# Antibody Fv designs against the bacterial protein ApaG

Target sequence: MDHLDPNRLIKIDVVTRFLPEQSDQESHRFVFAYDITISNQLNQPVQLLSRRWVVTDGNEHVQEIEGEGVVGEQPVIQPNESYQYTSGTVLATRVGSMYGHYTMETASGERFDAPIPAFTLAQPNALH

Starting Fv (heavy chain H: and light chain L:, each numbered sequentially; unprefixed residues are the target's): VH: EVQLVESGGGLVQPGGSLRLSCAASGYLLIFSKTNWVRQAPGKGLEWVGRIYPLSGSIQYSGKFKGRFTISADTSKNTAYLQMNSLRAEDTAVYYCARERENTLVSFKVWGQGTLVTVSS VL: DIQMTQSPSSLSASVGDRVTITCRSSQSLTRFLSPIKLEWYQQKPGKAPKLLIYKASNLLSGVPSRFSGSGSGTDFTLTISSLQPEDFATYYCFQALSIPLTFGQGTKVEIK

Modelled complex:
Amino acid sequence: MDHLDPNRLIKIDVVTRFLPEQSDQESHRFVFAYDITISNQLNQPVQLLSRRWVVTDGNEHVQEIEGEGVVGEQPVIQPNESYQYTSGTVLATRVGSMYGHYTMETASGERFDAPIPAFTLAQPNALH
Amino acid sequence: EVQLVESGGGLVQPGGSLRLSCAASGYLLIFSKTNWVRQAPGKGLEWVGRIYPLSGSIQYSGKFKGRFTISADTSKNTAYLQMNSLRAEDTAVYYCARERENTLVSFKVWGQGTLVTVSS
Amino acid sequence: DIQMTQSPSSLSASVGDRVTITCRSSQSLTRFLSPIKLEWYQQKPGKAPKLLIYKASNLLSGVPSRFSGSGSGTDFTLTISSLQPEDFATYYCFQALSIPLTFGQGTKVEIK
């Protein structure tokens, strides 16, 4: 019990929003925002290096997205602190899902993937 | 086909006001930071400020605080620079530039600029 | 505020020459565990600036390999290994570490 996998000590909370003013049903454009809070429960700083997303729409089309950082940053999150950011995606369907991970590095140089549990993107009332 | 087009420049007297527009096409402006950068004739580049409409974040160079206001209308996919109490030293070409959310580069895409001339 | 100072203010060189432009920041751009937020831009007369290099040394895709960047802390260098006629332009360094974001005053490169 001397070492916990560091990914178990990175808490990721996601809140999603549908953006009706940016969406257009006739063009099959459904725009969503997601607000993410990343909390570092390790006893040392951790840096977010990159992210990878798997996005699945309601027609089961899968898109993979990856890149360095988030919102143009590779934040260093101090012990017991959180980093918040907002981003978004476009779906061809009213409903879809996302999951993925952040690749992180501790101040001691250990790299790991912090998993992002799957979450639903849905136009209001689309799940009825 | 990502493009930015500035408009609204022109001749204005000292003390006047002018609103510049930055119309974006080929991407959703709400998902990007839009920066304003100016360049006085024969001079260097100067960052004015930026807006990230999705989060509501707006940041300014302190030099322009209180005189310039950045905003966006995401339904028109357009960012704005409202300039008040204009002075001769505000004469410049004003650029808007896209800063993408998912990269670590700053200004990869620029508009062509719009000239503001502040003269009696 | 972080001030960015370039040297020289201008230079003249021949096609094929190696050209070096320096940029000094008033504060270190090196932070613990953070990328170096230093960029180089090229601007030709009447045109918008064009990004060449980010993170001090990363060449943007599509930029010719004769361009390179180096440095850390407060001292940074843009190098053109073999100057070409199309490289006639003004070059700016830029820091994106701290608000306000700031450019150097520029270096004009003239081809003889």
């Amino acid at each position: 019990m001397d070492h916990l996998d560091p990914n178990r000590l990175i808490k990721i909370d996601v809140v999603t929003r549908f953006l009706p003013e940016q969406s257009d049903q006739e063009s099959h454009r459904f725009v969503f925002a997601y607000d993410i809070t990343i909390s570092n429960q390790l006893n040392q700083p951790v840096q977010l290096l990159s992210r990878r997303w798997v996005v699945t729409d309601g027609n089961e089309h899968v898109q993979e997205i990856e890149g360095e950082g988030v919102v143009g940053e590779q934040p260093v999150i101090q012990p017991n602190e959180s980093y918040q950011y907002t981003s978004g995606t476009v779906l061809a369907t009213r409903v879809g899902s996302m999951y993925g991970h952040y690749t992180m590095e501790t101040a001691s140089g250990e790299r790991f993937d912090a998993p992002i549990p799957a979450f639903t993107l849905a136009q209001p009332n689309a799940l009825h | 086909e990502v493009q930015l087009v500035e408009s609204g420049g022109g001749l204005v007297q000292p003390g006047g006001s002018l609103r510049l527009s930055c119309a974006a096409s080929g991407y959703l402006l709400i998902f990007s930071k839009t920066n304003w950068v100016r360049q006085a004739p024969g001079k260097g580049l100067e960052w004015v400020g930026r807006i990230y409409p999705l989060s509501g974040s707006i940041q300014y160079s302190g030099k322009f605080k209180g005189r310039f206001t950045i905003s966006a209308d995401t339904s028109k996919n357009t960012a704005y620079l409202q300039m008040n109490s204009l002075r001769a030293e505000d004469t410049a070409v004003y650029y808007c530039a896209r800063e993408r959310e998912n990269t670590l580069v700053s200004f990869k895409v620029w508009g062509q600029g719009t000239l503001v001339t502040v003269s009696s | 505020d972080i001030q960015m100072t370039q040297s020289p203010s201008s230079l003249s060189a021949s096609v094929g020459d190696r050209v070096t432009i320096t940029c000094r920041s008033s504060q270190s751009l090196t932070r613990f565990l953070s990328p170096i937020k230093l960029e180089w831009y090229q601007q030709k007369p009447g045109k918008a600036p064009k990004l060449l290099i980010y993170k001090a040394s990363n060449l943007l895709s599509g930029v010719p390999s004769r361009f390179s960047g180096s440095g850390s802390g407060t001292d940074f260098t843009l190098t053109i290994s073999s100057l070409q006629p199309e490289d006639f332009a003004t070059y700016y360094c830029f820091q994106a570490l701290s608000i306000p974001l700031t450019f150097g005053q520029g270096t004009k490169v003239e081809i003889k």

All structures and binding effects here were computed rather than measured, and may be mistaken.

## Trial 1: H:Y52->L

With H:Y52->L in CDR-H2, predicted binding was weaker than for the starting Fv, which remained the working design. The tyrosine had hydrogen-bonded to the backbone of T86, whereas leucine, shorter and without a hydroxyl, made no lasting contact. The bond from H:K33 to the V71 backbone and the packing of L:F32 on A107 also disappeared.

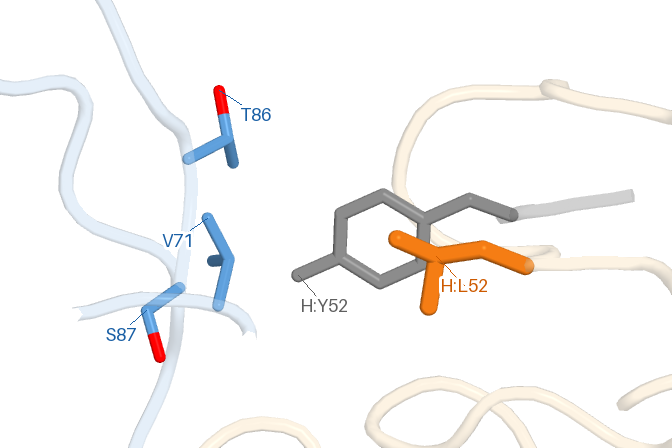
H:Y52->L beside V71, T86 and S87, with the old side chain gray, the new one orange and target residues blue. Throughout, dashed lines are the polar contacts of just the one model drawn; a bond that most other predictions lack is treated as absent in the text.

## Trial 2: H:L54->P/L:L33->S

H:L54->P/L:L33->S scored level with the working design and was not kept. In CDR-H2, proline held on to T86 but gave up the leucine's contacts with A33 and S87. In CDR-L1, serine only grazed Q47 and E105, where leucine had packed on Q47 and V76 and bonded to Q47 through its backbone. Gains elsewhere may have compensated: H:F31 reached L19 and S87, and H:K33 formed a salt bridge with E73.

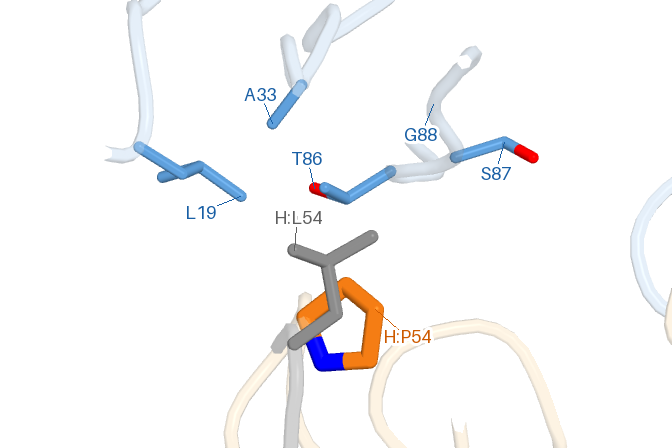
H:L54->P with L19, A33, T86, S87 and G88.

## Trial 3: L:L60->Q

The CDR-L2 swap L:L60->Q left predicted binding essentially unchanged and was set aside. Neither residue engaged the target, so the added polarity had no partner there.

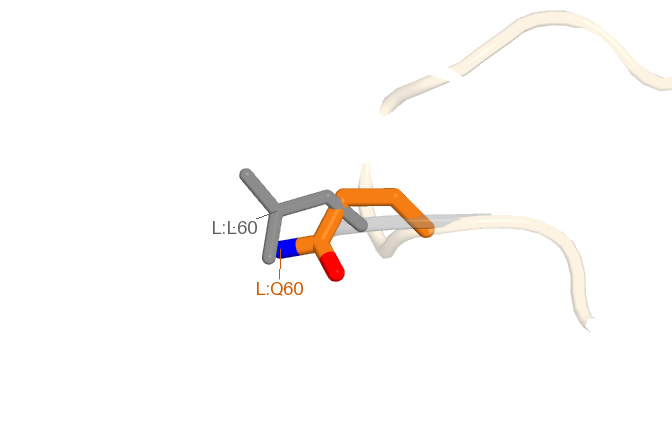
L:L60->Q, with no target residue near enough to draw.

## Trial 4: H:E101->I

H:E101->I in CDR-H3 strengthened predicted binding and became the working design. Isoleucine kept the backbone-to-backbone hydrogen bonds with V71 and G72 and the packing on V71, losing only the glutamate's bond to S87. A branched hydrocarbon probably suits the valine surface better than a carboxylate, which is costly to shield from water and sat near a loop carrying the acidic E73.

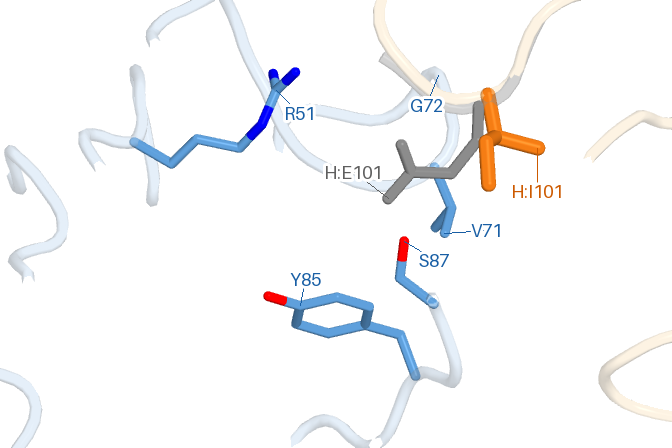
H:E101->I among R51, V71, G72, Y85 and S87.

## Trial 5: H:L54->H/H:T103->A

By the model, H:L54->H/H:T103->A was far less likely to bind, and both swaps were dropped. H:L54 had rested on A33, T86 and S87, while H:T103 in CDR-H3 had only brushed G72. The variant could not be placed reliably on the target. A polar ring may fit poorly against that sheet, but neither swap was tested alone.

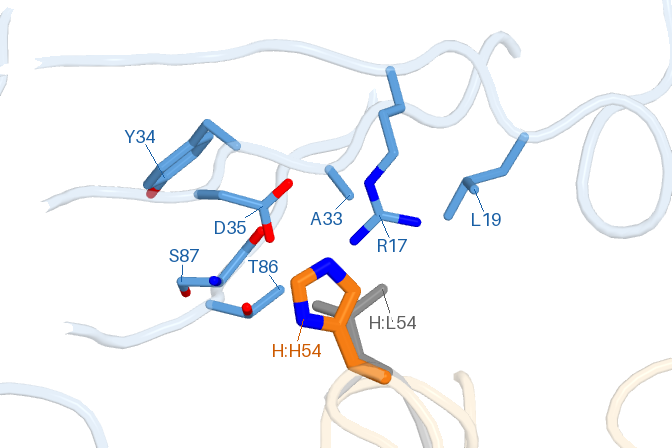
H:L54->H, overlaid on the earlier design's pose, near A33, T86 and S87.

## Trial 6: H:F31->M/H:S55->L

H:F31->M/H:S55->L scored far below the working design and was discarded. Methionine in CDR-H1 retained the phenylalanine's packing on G88, T89 and V90 but missed V31. Leucine in CDR-H2 packed on T86, which serine had scarcely reached. H:L28 gained packing on V90 and L:Y54 a hydrogen bond to E68, but H:Y52 lost its packing on V71 and its bond to T86, and H:K33 its bond to V71. Those losses may have outweighed the gains, though either swap could have caused them.

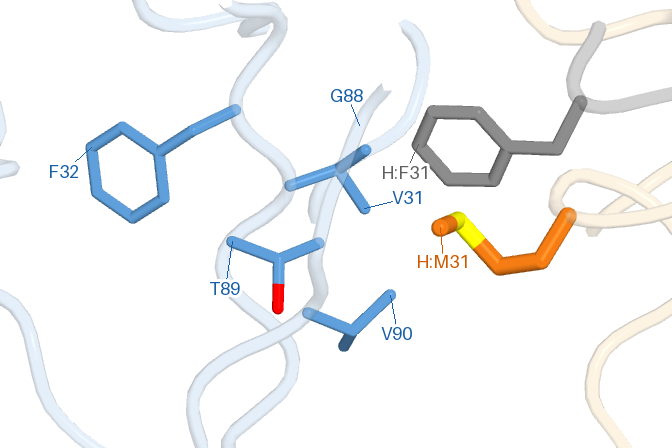
H:F31->M against V31, F32, G88, T89 and V90.

## Trial 7: H:Y52->R

Predicted binding was much weaker with H:Y52->R, so the tyrosine stayed. In the working design it both packed on V71 and T86 and bonded to the T86 backbone; with arginine, no dependable pose emerged. Arginine has reach and hydrogen-bond donors, but its flexible, charged side chain apparently could not stand in for the phenol ring.

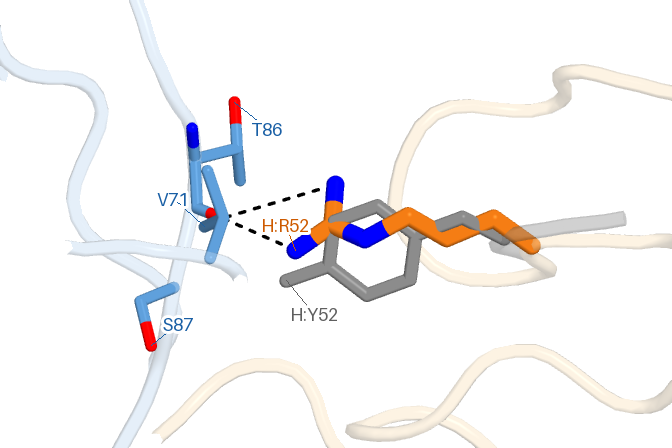
H:Y52->R near V71, T86 and S87.

## Trial 8: H:L28->M/H:L104->G

The pair H:L28->M/H:L104->G fell far below the working design and was not carried forward. In CDR-H1, a glancing leucine contact with V90 gave way to methionine packing on Q22. In CDR-H3, glycine lost all of the leucine's packing on E68, G72, E73 and Q74. H:F31 also left T89, and H:Y52 left V71. Removing the H:L104 side chain is the likelier cause, although the pair cannot establish that.

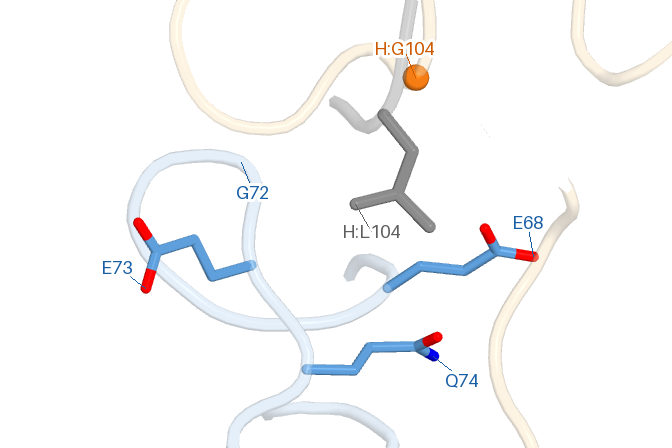
H:L104->G beside E68, G72, E73 and Q74.

## Trial 9: H:Y52->V/L:L33->A

H:Y52->V/L:L33->A sharply weakened predicted binding and was rejected. Valine kept none of the tyrosine's contacts with V71 and T86. Alanine preserved the backbone bond to Q47, with packing shifted from Q47 to V76. Both H:K33 and H:I101 lost their bonds to the V71 backbone, and H:L54 came off A33. Given the earlier single swaps at H:Y52, the missing tyrosine is the main suspect.

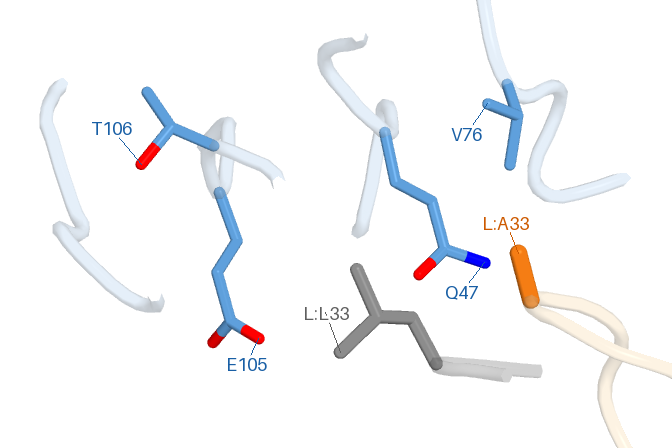
L:L33->A with Q47, V76, E105 and T106.

## Trial 10: H:K33->L

On its own, H:K33->L in CDR-H1 made the Fv far less likely to bind, by the model, and lysine was retained. Leucine has no amine to donate to the V71 backbone, and it found no other steady contact. The packing of H:Y52 on V71 and a salt bridge from L:K37 to E73 went too, suggesting that H:K33 helps seat this target loop.

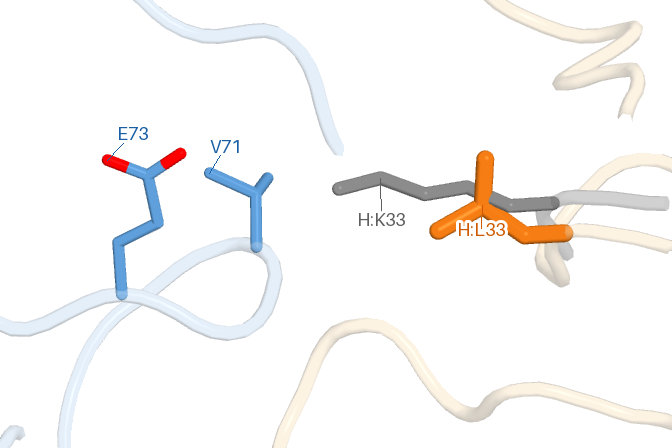
H:K33->L next to V71 and E73.

## Trial 11: H:Y52->H/L:F32->L

H:Y52->H/L:F32->L scored far lower, leaving the working design as it was. The old residues had contacted V71 and T86 from CDR-H2 and A107 from CDR-L1; the variant's placement was too uncertain to assign contacts. Histidine is aromatic but lacks tyrosine's reach, which may matter here, though the light-chain swap could share the blame.

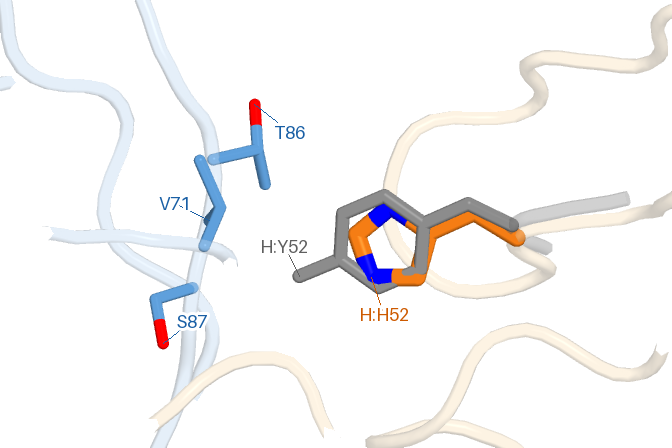
H:Y52->H alongside V71, T86 and S87.

## Trial 12: H:L54->V/H:N102->D

Predicted binding was stronger with H:L54->V/H:N102->D, and both swaps entered the working design. Valine packed on T86 but no longer on A33 or S87, while H:F31 gained L19 and S87 and lost T89. H:F31 had made the same gains in the proline variant, so a compact neighbor may give its ring room. In CDR-H3, aspartate lay at the fringe of R51 and E68, as asparagine had. Attraction to R51 is conceivable, but no salt bridge appeared, and the credit cannot be divided between the swaps.

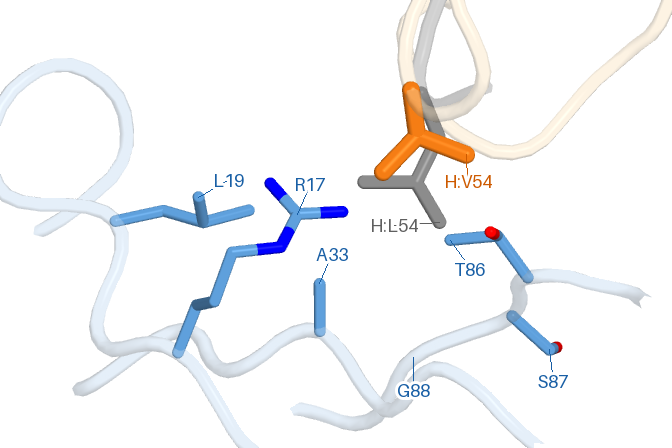
H:L54->V with R17, L19, A33, T86, S87 and G88.

## Trial 13: H:K108->A/L:F32->P

H:K108->A/L:F32->P made no real difference to predicted binding and was not adopted. The CDR-H3 position was clear of the target with either residue. Proline gave up the packing of L:F32 on A107, suggesting that this contact contributed little.

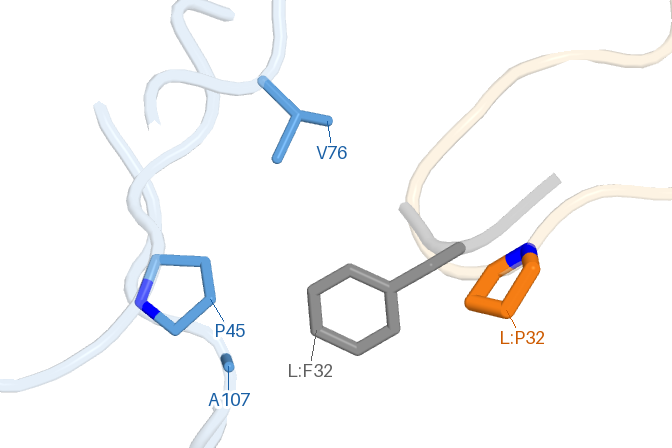
L:F32->P near P45, V76 and A107.

## Trial 14: L:S34->Q

L:S34->Q in CDR-L1 scored about the same as the working design, which kept its serine. The longer glutamine turned faint contacts with Q47 and V76 into packing on V76, to no evident benefit.

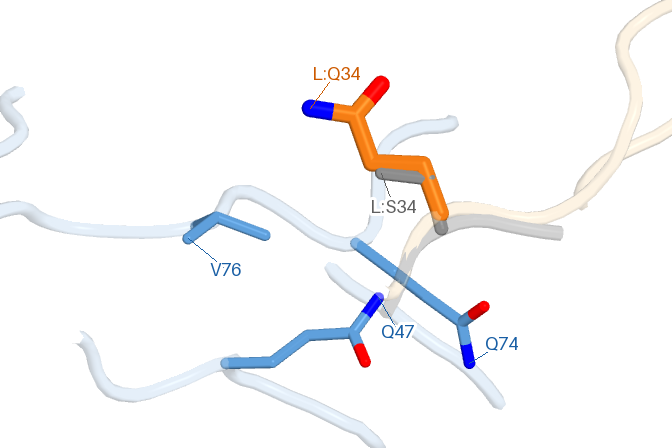
L:S34->Q beside Q47, Q74 and V76.

## Trial 15: H:L104->K

H:L104->K weakened predicted binding and was dropped. Despite the acidic neighbors, lysine formed no salt bridge. It packed only on E68, losing the leucine's contacts with G72, E73 and Q74, while L:P35 came away from Q74 and L:F32 from A107. This site seems to reward nonpolar bulk against the loop more than complementary charge.

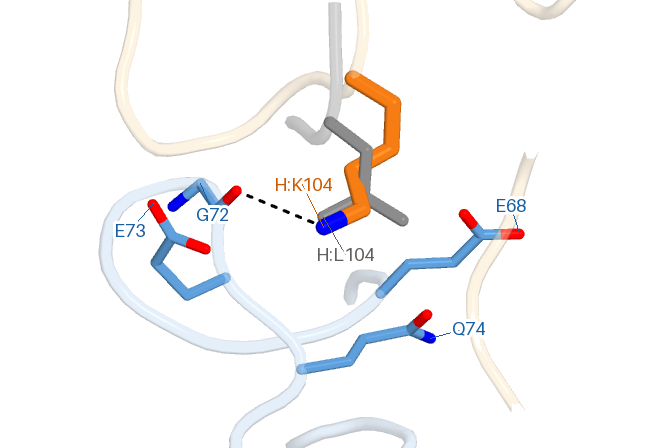
H:L104->K against E68, G72, E73 and Q74.

## Trial 16: H:S55->A/H:S57->N

By the model, the CDR-H2 pair H:S55->A/H:S57->N was about as likely to bind as the working design, and it was left out. Alanine skimmed T86 just as serine had, and neither H:S57 nor its replacement held the target.

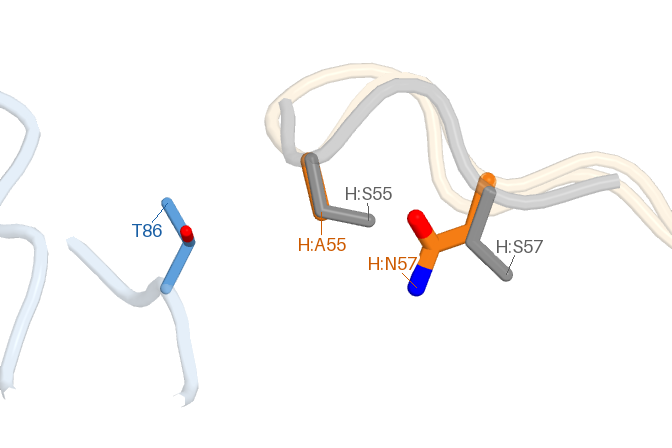
H:S55->A/H:S57->N near T86.

## Trial 17: L:S34->N

L:S34->N scored above the working design and was kept. Serine had lightly touched Q47 and V76, yet asparagine made no persistent contact, so its own contacts do not explain the gain. It may favor a different CDR-L1 shape: in the resulting model, L:F32 packed on P45, Q47, V76 and A107, and L:L33 on L49.

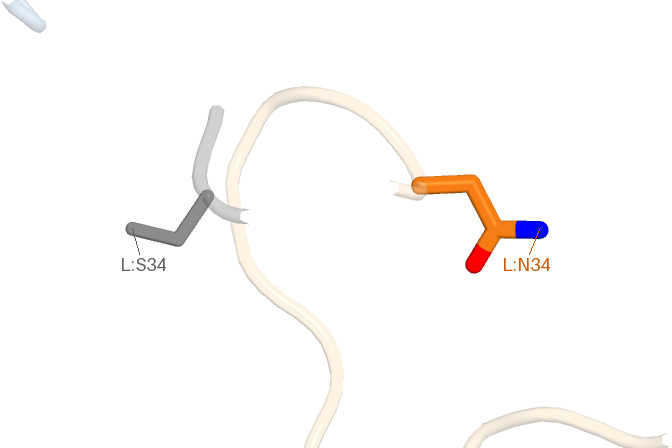
L:S34->N, with the old binder overlaid on the new pose and no target residue near enough to draw.

## The resulting design and what ApaG wants

The best design carried H:L54->V/H:E101->I/H:N102->D/L:S34->N. Its predicted binding was far stronger than the starting Fv's, with a confidently modelled interface.

Final sequence: VH: EVQLVESGGGLVQPGGSLRLSCAASGYLLIFSKTNWVRQAPGKGLEWVGRIYPVSGSIQYSGKFKGRFTISADTSKNTAYLQMNSLRAEDTAVYYCARERIDTLVSFKVWGQGTLVTVSS VL: DIQMTQSPSSLSASVGDRVTITCRSSQSLTRFLNPIKLEWYQQKPGKAPKLLIYKASNLLSGVPSRFSGSGSGTDFTLTISSLQPEDFATYYCFQALSIPLTFGQGTKVEIK

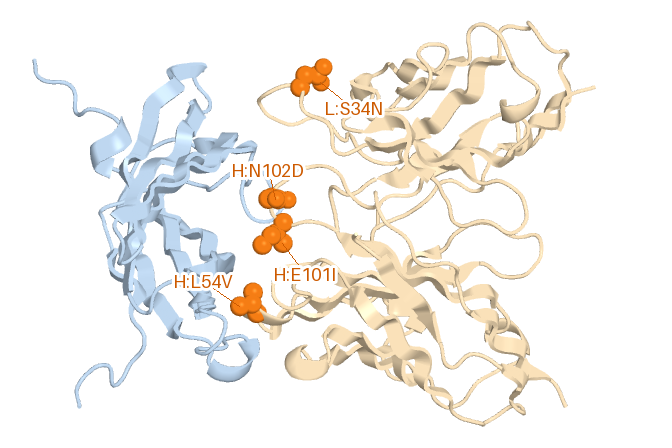
The whole final complex, with ApaG pale blue, the Fv pale orange and side chains changed from the start as orange spheres.

The predictions favor a binder that holds the V71–Q74 loop and the strand around T86 together. On the loop, they favor a branched nonpolar side chain at H:I101, whose backbone pairs with V71 and G72; leucine at H:L104, spanning E68 and G72–Q74; and lysine at H:K33, reaching the V71 backbone and E73. H:Y52 links the loop to the strand through its ring packing and its hydrogen bond to the T86 backbone, and every variant that replaced it scored lower.

Less firmly, because the evidence came from paired swaps, they favor an aromatic H:F31 against L19, V31, S87 and G88, a compact H:V54 on T86, and aspartate at H:D102. Asparagine at L:N34 was favored for reasons that remain unclear. Other contacts in the final model were never tested by a swap: H:I30 and the framework residue H:T74 on Q22, L:K37 on the G72 backbone, and the salt bridge from L:K55 to E68.

The predictions argue against replacing H:Y52, removing the amine of H:K33, or putting charge at H:I101 or H:L104, even where nearby acids make a lysine look attractive. Extra packing at the margins, as with glutamine on V76, brought no predicted gain by itself.